# Residue swaps in a nanobody against a DUF2750 domain-containing protein

The target is a DUF2750 domain-containing protein from Flavobacteriaceae.

Target sequence: MHEKKYQNIIELNNAERYDYLIRKVADFETIYLIYEKFWQMSTSDINGIECILVFPEKNFAQEHIKLEKSKSVKKKDLYKFINWLEKDKSNKLNLAVFPNQNNEARIVNSSELKNDLLNECEQYE

Starting nanobody, numbered sequentially along the chain: QVQLVETGGGLVQPGGSLRLSCTASGYSISEDYMNWVRQAPGKGLEWLSGIDGDFGFMYYVDSVKGRFTISRDNAKNTLYLQMNSLQPDDTAVYFCARAEGITDSPEYFDYWGQGTQVTVSS

Predicted complex (target, then binder):
Amino acid sequence: MHEKKYQNIIELNNAERYDYLIRKVADFETIYLIYEKFWQMSTSDINGIECILVFPEKNFAQEHIKLEKSKSVKKKDLYKFINWLEKDKSNKLNLAVFPNQNNEARIVNSSELKNDLLNECEQYE
Amino acid sequence: QVQLVETGGGLVQPGGSLRLSCTASGYSISEDYMNWVRQAPGKGLEWLSGIDGDFGFMYYVDSVKGRFTISRDNAKNTLYLQMNSLQPDDTAVYFCARAEGITDSPEYFDYWGQGTQVTVSS
Repeated sequence: MHEKKYQNIIELNNAERYDYLIRKVADFETIYLIYEKFWQMSTSDINGIECILVFPEKNFAQEHIKLEKSKSVKKKDLYKFINWLEKDKSNKLNLAVFPNQNNEARIVNSSELKNDLLNECEQYE
Repeated sequence: QVQLVETGGGLVQPGGSLRLSCTASGYSISEDYMNWVRQAPGKGLEWLSGIDGDFGFMYYVDSVKGRFTISRDNAKNTLYLQMNSLQPDDTAVYFCARAEGITDSPEYFDYWGQGTQVTVSS
């Protein structure tokens, strides 16, 4: 049952996994990020673009890095993450949202992701 | 009292590498915006790199991207700058510095180390 849920969600297309992340992180007010050596945010190459990877739930992030022993998953407060995105005034960050097992993901900039997260969070006031 | 102490400077030949360390005392670097800044002879302060405290994202001035790597070890309360492919125009005093918010403007840094000399000479 847990394996069936995982497969159903990871097999969604990029836009659907994006929407899934937005709803889940807004509901639980947490987001999952990948770190190198526990103190440094990691980036990954997605289609030739250096991206920050973001995940809606711990298990998806852990499965993504399962073969990369130097990496770890950290849970972060969503509003601290939104405030952090706001500091990227030039929109130079690239975020790959909920990549699948083939490293496919919608890639967005800081203001796009911030706005979508804030719009979704308004529904839980 | 807050103190920042840089070590690791020295003389190196062109193409060489050095790793600078900055150890903090009196506070934890894990929640601050920590930076490396340099001052070449007769020049002003040049911000090089920073690492934000909350998320640990690393920022670089374009001229050092790919050659310099900022990192931190929160357990040792220490900031690092790995410098590779050093050239004579990298000769400078290198400082670590702290700010409350993300900035590349050294005028807003509130705590500074004493600096460590890096000399790249052919």

Every structure and binding outcome described here is computed rather than measured.

## 1. Gly56 to Ser

Swapping Gly56 to Ser in the binder's CDR2 loop is computed to be neutral. Neither version settles into a reliable position on the target, so contacts cannot explain the result. The starting nanobody remains the current lead.

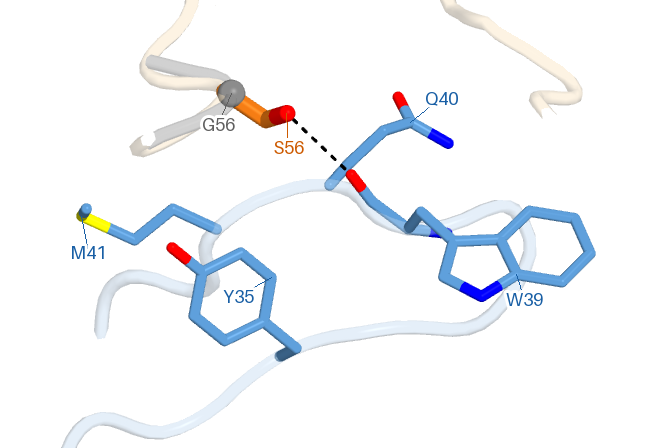
Gly56 to Ser, with the old residue in gray, the new in orange, and target Tyr35, Trp39, Gln40 and Met41 in blue. Throughout, dashed lines are the polar contacts of just the one model drawn; a bond that most other predictions lack is treated as absent in the text.

## 2. Asp54 to Leu and Phe55 to Met

The design combining Asp54 to Leu and Phe55 to Met underperforms in silico. CDR2 gives up a negative charge and an aromatic ring, but with placement still uncertain, neither loss can be tied to a contact. Both swaps are dropped.

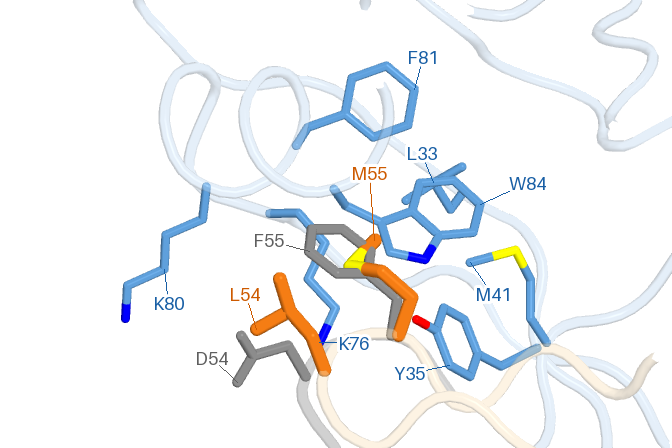
Asp54 to Leu and Phe55 to Met, with target Leu33, Lys76, Phe81 and Trp84.

## 3. Asp54 to Glu

Asp54 to Glu is predicted to boost binding, and this design becomes the current lead. A defined complex now emerges, in which binder Glu54 forms a salt bridge and a backbone hydrogen bond with target Lys76. Glutamate carries the same charge as aspartate on a longer side chain, which may bring it within better reach of the lysine.

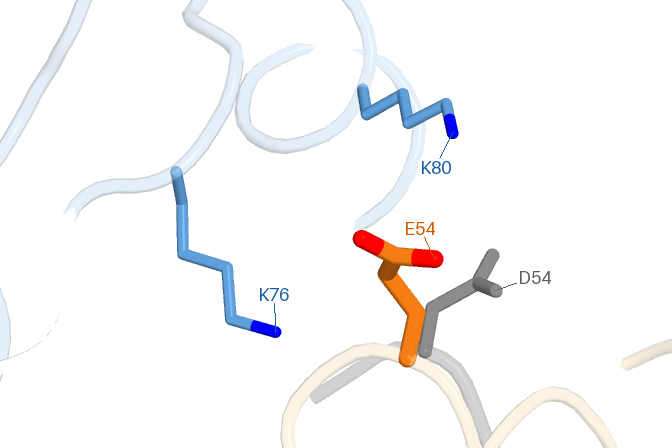
Asp54 to Glu, with target Lys76 and Lys80.

## 4. Glu54 to Asp and Phe55 to Glu

Reverting Glu54 to Asp while swapping Phe55 to Glu is computed to be strongly unfavorable. In the current lead, binder Phe55 nestles among target Leu33, Met41, Lys76, Lys80, Phe81 and Trp84, with a backbone hydrogen bond to Tyr35. The new design has no dependable placement. A carboxylate probably suits this largely nonpolar pocket poorly, although the reversion may share the cost.

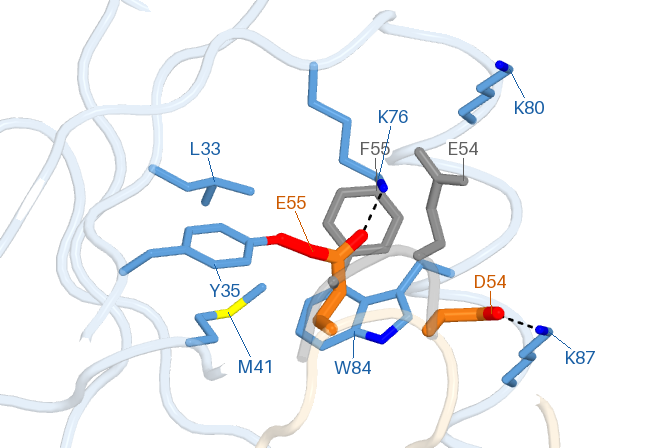
Glu54 to Asp and Phe55 to Glu, with target Met41, Lys76, Lys80 and Trp84.

## 5. Phe57 to Met

On its own, Phe57 to Met is predicted to diminish binding. The binder's Phe57 ring rests against target Ile52, Trp84 and Leu93, and with methionine the complex becomes uncertain. Since methionine is also nonpolar, this patch seems to need the breadth or rigidity of a ring as well.

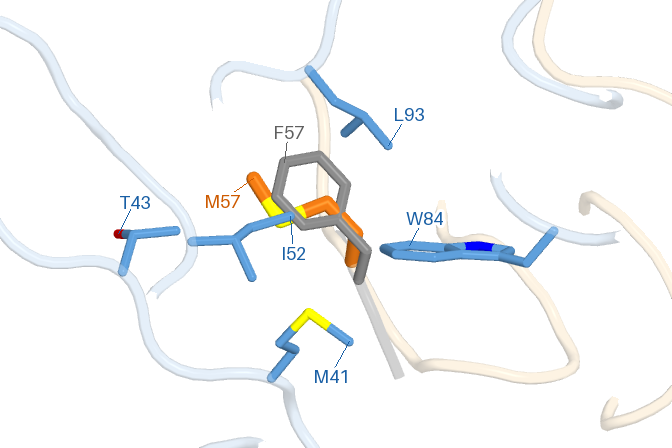
Phe57 to Met, with target Ile52, Trp84 and Leu93.

## 6. Phe55 to Ile and Phe57 to Val

With Phe55 to Ile and Phe57 to Val, the design underperforms badly in silico. Both binder rings touch target Trp84 in the current lead, and no reliable arrangement survives their replacement. The smaller, branched side chains probably leave the nonpolar surface underfilled, though their separate effects are unknown.

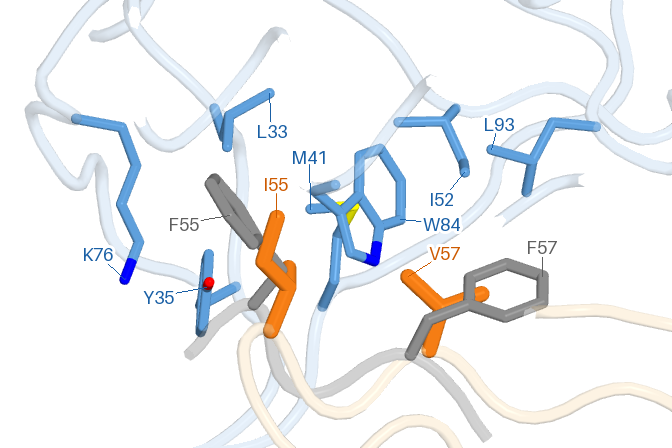
Phe55 to Ile and Phe57 to Val, with target Leu33, Met41, Ile52, Trp84 and Leu93.

## 7. Ile51 to Ser and Phe55 to Ile

Pairing Ile51 to Ser with Phe55 to Ile is predicted to diminish binding sharply. Binder Ile51 only grazes target Gln40, whereas Phe55 fills the pocket beside target Phe81, and the altered binder cannot be placed with confidence. Losing the ring is the likelier cause, but serine might also weaken the base of CDR2.

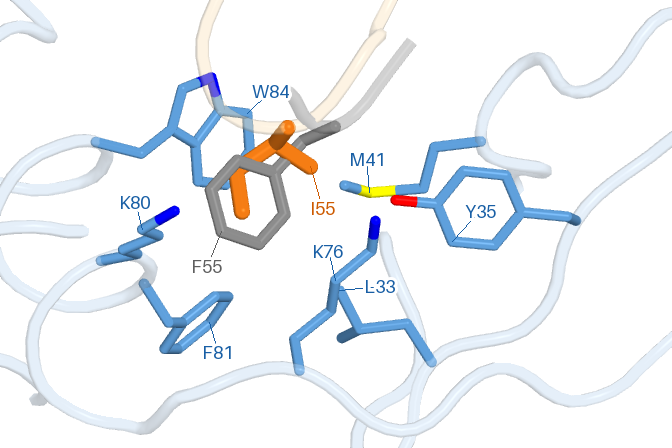
Phe55 to Ile, with target Leu33, Met41, Phe81 and Trp84.

## 8. Tyr59 to Val

The swap of Tyr59 to Val performs about as well as the current lead in silico and is not kept. Binder Tyr59 brushes target Trp84, while valine has no lasting contact. Elsewhere, binder Ile102 in CDR3 gains packing against target Trp84 and Leu93 and a main-chain hydrogen bond with Lys87. Binder Glu54 loses its backbone bond to target Lys76, and binder Asn74 leaves target Trp39, so gains and losses may cancel.

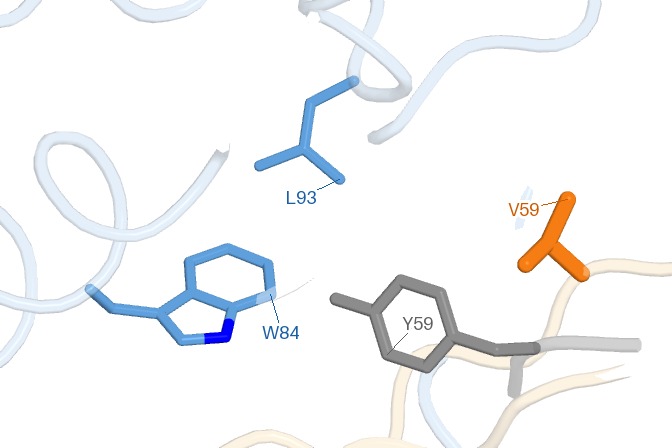
Tyr59 to Val, with target Trp84 and Leu93.

## 9. Ser30 to Asp and Met58 to Ser

Together, Ser30 to Asp and Met58 to Ser are computed to be strongly favorable, and both join Glu54 in the current lead. Binder position 30, in CDR1, has no persistent target contact before or after. In CDR2, Met58 only skims target Gln40 and Met41, whereas the small, polar Ser58 hydrogen-bonds to Gln40.

The wider interface also adjusts. Target Lys87 gains packing from binder Tyr33 and a salt bridge from Glu54, and binder Phe57 reaches target Lys92. The backbone bond from Glu54 to target Lys76 disappears, as does the contact of binder Asn74 with target Trp39. Ser58 offers the more direct explanation, but neither swap is tested alone.

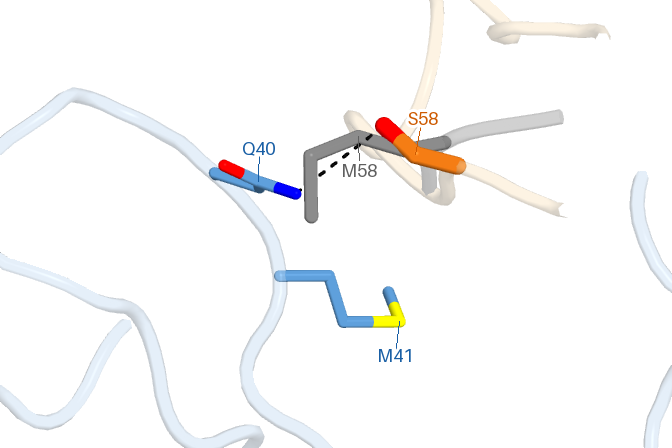
Met58 to Ser, with target Gln40 and Met41.

## 10. Phe55 to Tyr and Asp104 to Leu

Phe55 to Tyr with Asp104 to Leu is predicted to diminish binding greatly. In the current lead, Asp104 of CDR3 hydrogen-bonds to target Ser90 and forms a salt bridge with Lys92, roles a leucine side chain cannot fill. Tyrosine, meanwhile, adds a hydroxyl that may crowd the Phe55 pocket. Either change could explain why the complex is no longer well defined.

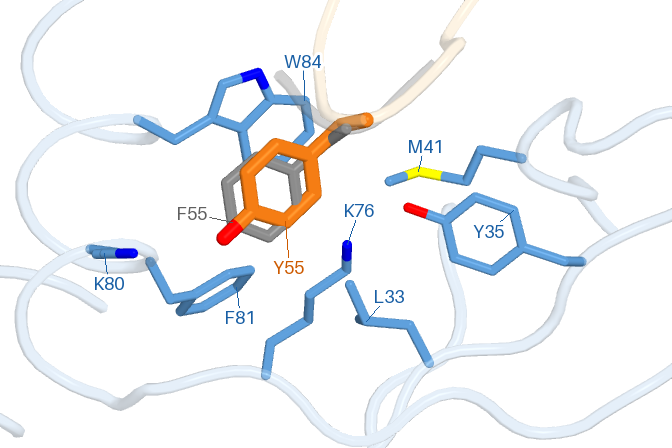
Phe55 to Tyr, with target Leu33, Lys80, Phe81 and Trp84.

## 11. Tyr59 to Trp and Ile102 to Asp

The design carrying Tyr59 to Trp and Ile102 to Asp underperforms by a wide margin in silico. Binder Ile102 lies against target Trp84, Asp88, Lys92 and Leu93, with main-chain hydrogen bonds to Lys87, Lys89 and Ser90. Aspartate retains only a glancing touch on Lys87, while binder position 59 trades target Lys92 for Leu93.

The contacts with target Lys87 and Lys92 gained in design 9 also vanish, and others formed at Lys76 and Trp39 do not compensate. Putting a charge in place of a well-packed isoleucine is the probable cause, although Trp59 may contribute.

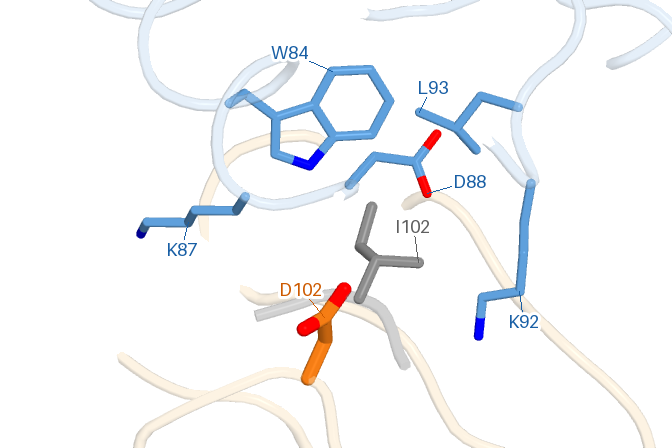
Ile102 to Asp, with target Trp84, Lys87, Asp88, Lys92 and Leu93.

## 12. Asp104 to Ala and Ser105 to Asn

Swapping Asp104 to Ala and Ser105 to Asn is computed to be highly unfavorable. The bonds from binder Asp104 to target Ser90 and Lys92 go, along with the faint touch of binder Ser105 on Ser90, and neither replacement finds a steady partner. The nanobody shifts, gaining contacts at target Lys76 and Trp39 and losing others at Lys87 and Lys92. This suggests that the aspartate helps hold its orientation.

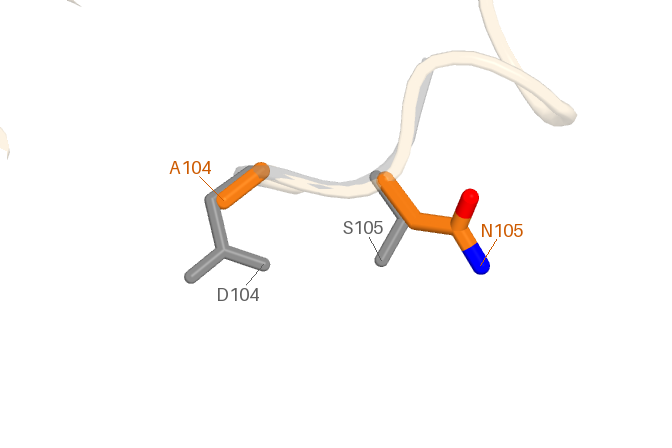
Asp104 to Ala and Ser105 to Asn, with the old binder laid onto the new pose and no target residue near enough to draw.

## 13. Phe57 to Ser and Ser58 to Arg

Phe57 to Ser combined with Ser58 to Arg is predicted to diminish binding severely. In the current lead, binder Phe57 spans target Met41, Thr43, Ile52, Trp84, Lys92 and Leu93, and binder Ser58 bonds to target Gln40. After the swaps, no trustworthy complex forms. Serine is presumably too small and polar to cover that patch, and arginine may be too bulky beside Gln40.

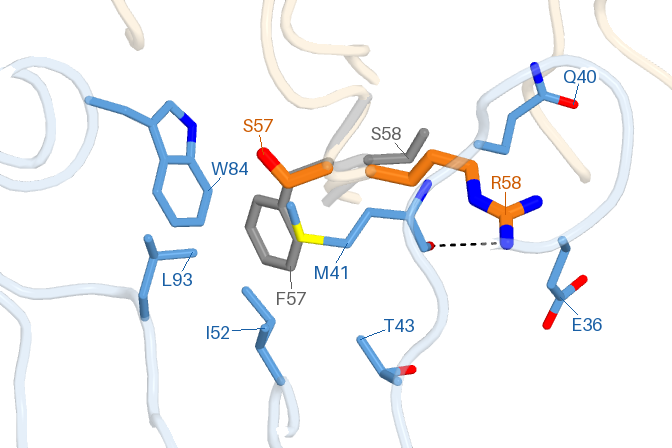
Phe57 to Ser and Ser58 to Arg, with target Gln40, Met41, Ile52, Trp84 and Leu93.

## 14. Phe57 to Asn and Tyr59 to Phe

A design with Phe57 to Asn and Tyr59 to Phe underperforms heavily in silico. Its position on the target is unresolved. Binder Tyr59, which leans on target Lys92, loses only a hydroxyl, whereas position 57 exchanges its broadly packed ring for a polar amide. The latter probably matters more, in keeping with design 5.

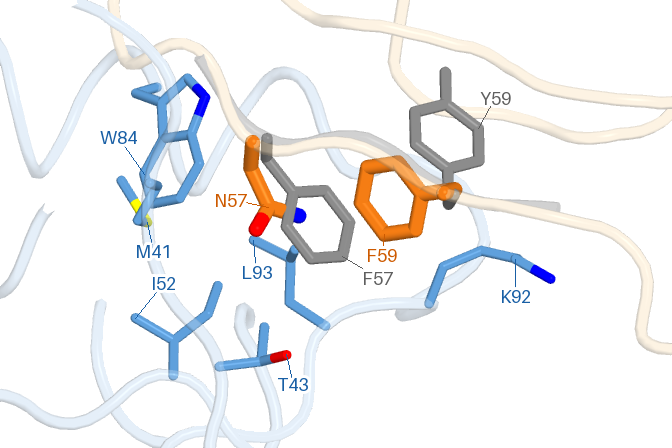
Phe57 to Asn and Tyr59 to Phe, with target Ile52, Trp84, Lys92 and Leu93.

## 15. Asp104 to Val

The single swap of Asp104 to Val is computed to be strongly unfavorable. Valine makes no stable contact, so the hydrogen bonds to target Ser90 and the salt bridge to Lys92 are lost. Binder Phe57 and Tyr59 also release Lys92, and binder Glu54 exchanges its salt bridge with target Lys87 for a backbone bond to Lys76. This isolates the importance of Asp104, whose carboxylate may hold Lys92 where other binder residues can pack against it.

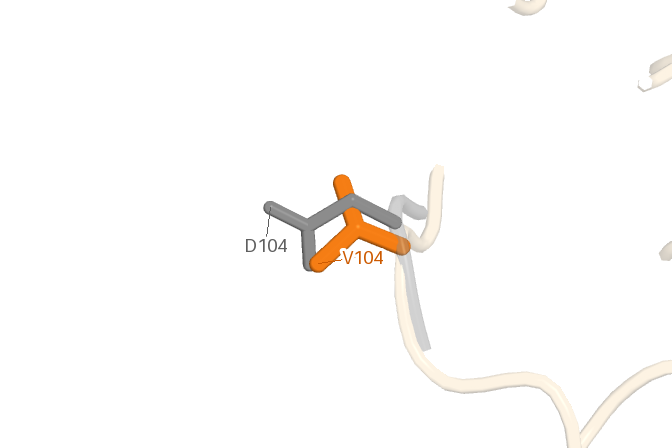
Asp104 to Val, with the old binder superposed on the new pose and no target residue close enough to show.

## 16. Gly56 to Phe and Pro106 to Ile

With Gly56 to Phe and Pro106 to Ile, the design outperforms the current lead in silico and replaces it. Binder position 56 keeps its main-chain hydrogen bond with target Met41, and position 106 in CDR3 has no steady contact in either form. Binder Glu54 loses its salt bridge to target Lys87, and binder Phe57 its packing against target Lys92, so the contacts do not explain the gain. Replacing glycine and proline may alter the shapes the loops prefer.

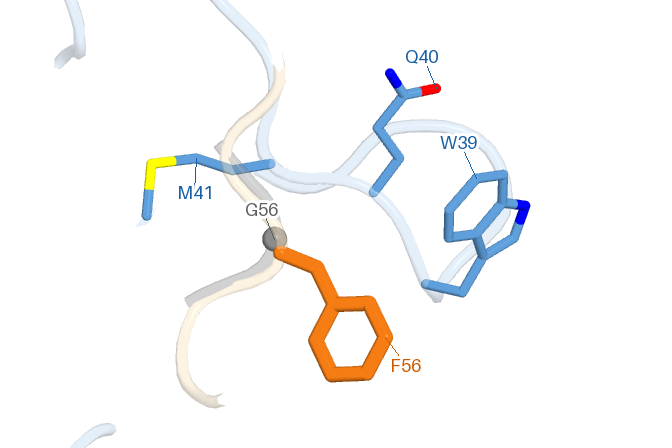
Gly56 to Phe, with target Trp39, Gln40 and Met41.

## 17. Phe55 to Met and Ser58 to Thr

Phe55 to Met alongside Ser58 to Thr is predicted to diminish binding greatly. Methionine keeps the backbone bond to target Tyr35 and still meets Met41, Lys76, Phe81 and Trp84, but misses Leu33 and Lys80. Binder Ile102 also loses target Leu93. Binder position 58 only brushes target Gln40 in both designs, so an incompletely filled pocket is the more plausible cause.

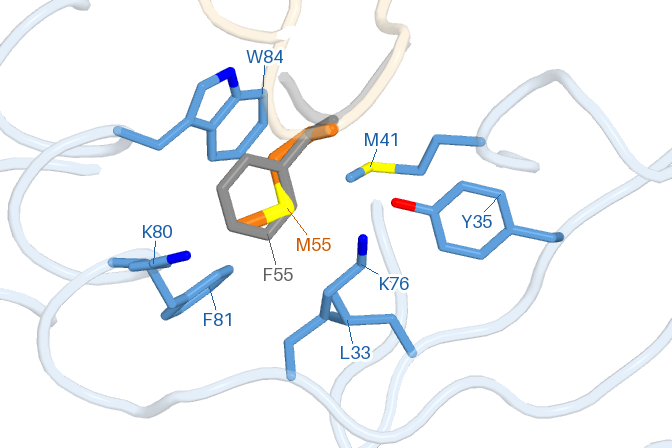
Phe55 to Met, with target Leu33, Met41, Lys80, Phe81 and Trp84.

## 18. Phe55 to Ser

Made alone, Phe55 to Ser is computed to be highly unfavorable and is discarded. Without the ring between target Leu33, Met41, Phe81 and Trp84, the binder has no reliable placement. Here the loss belongs to position 55 itself, probably because a small polar residue leaves the pocket empty.

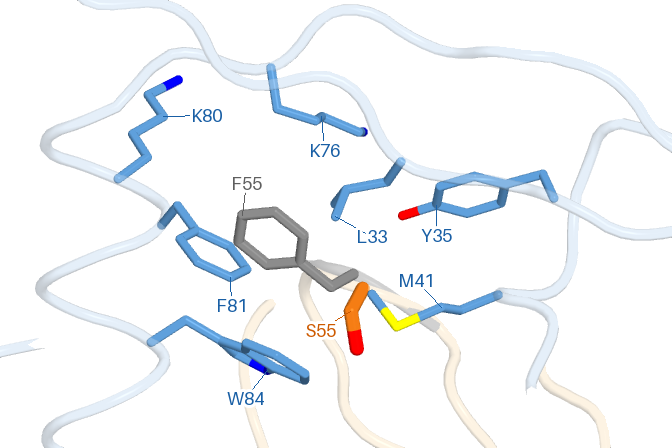
Phe55 to Ser, with the variant laid onto the earlier design's pose beside target Leu33, Met41, Phe81 and Trp84.

## What the predictions favor

Design 16 is the best overall, and it far outperforms the starting nanobody in silico. It carries Ser30 to Asp, Asp54 to Glu, Gly56 to Phe, Met58 to Ser and Pro106 to Ile, and its interface is predicted with moderate confidence.

Final sequence: QVQLVETGGGLVQPGGSLRLSCTASGYSIDEDYMNWVRQAPGKGLEWLSGIDGEFFFSYYVDSVKGRFTISRDNAKNTLYLQMNSLQPDDTAVYFCARAEGITDSIEYFDYWGQGTQVTVSS

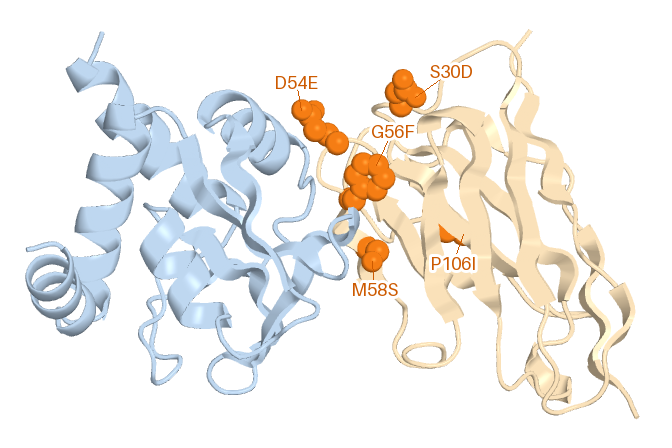
The final complex, with the target in pale blue, the binder in pale orange and side chains that differ from the start as orange spheres.

The predictions favor nonpolar packing around target Trp84, supplied by binder Phe55, Phe57 and Ile102, with Asp104 alongside to pair with target Lys92. In support, binder Asp52 hydrogen-bonds to target Trp84, binder Tyr33 rests on target Lys87, the backbone of binder Phe56 bonds to target Met41, and framework Lys65 forms a salt bridge with target Glu50.

Glutamate is preferred to aspartate at binder position 54, although its lysine contacts do not persist in the final model. Serine appears to suit position 58, but like Asp30, Phe56 and Ile106 it arrives in a pair and cannot take sole credit.

The predictions disfavor small or polar residues at positions 55 and 57, and even designs with nonpolar substitutes there underperform. A charge at 102 and a tyrosine at 55 also look costly, though each is seen only with another swap. The preferred binder keeps phenylalanine at 55 and 57, a nonpolar side chain at 102 and a carboxylate at 104.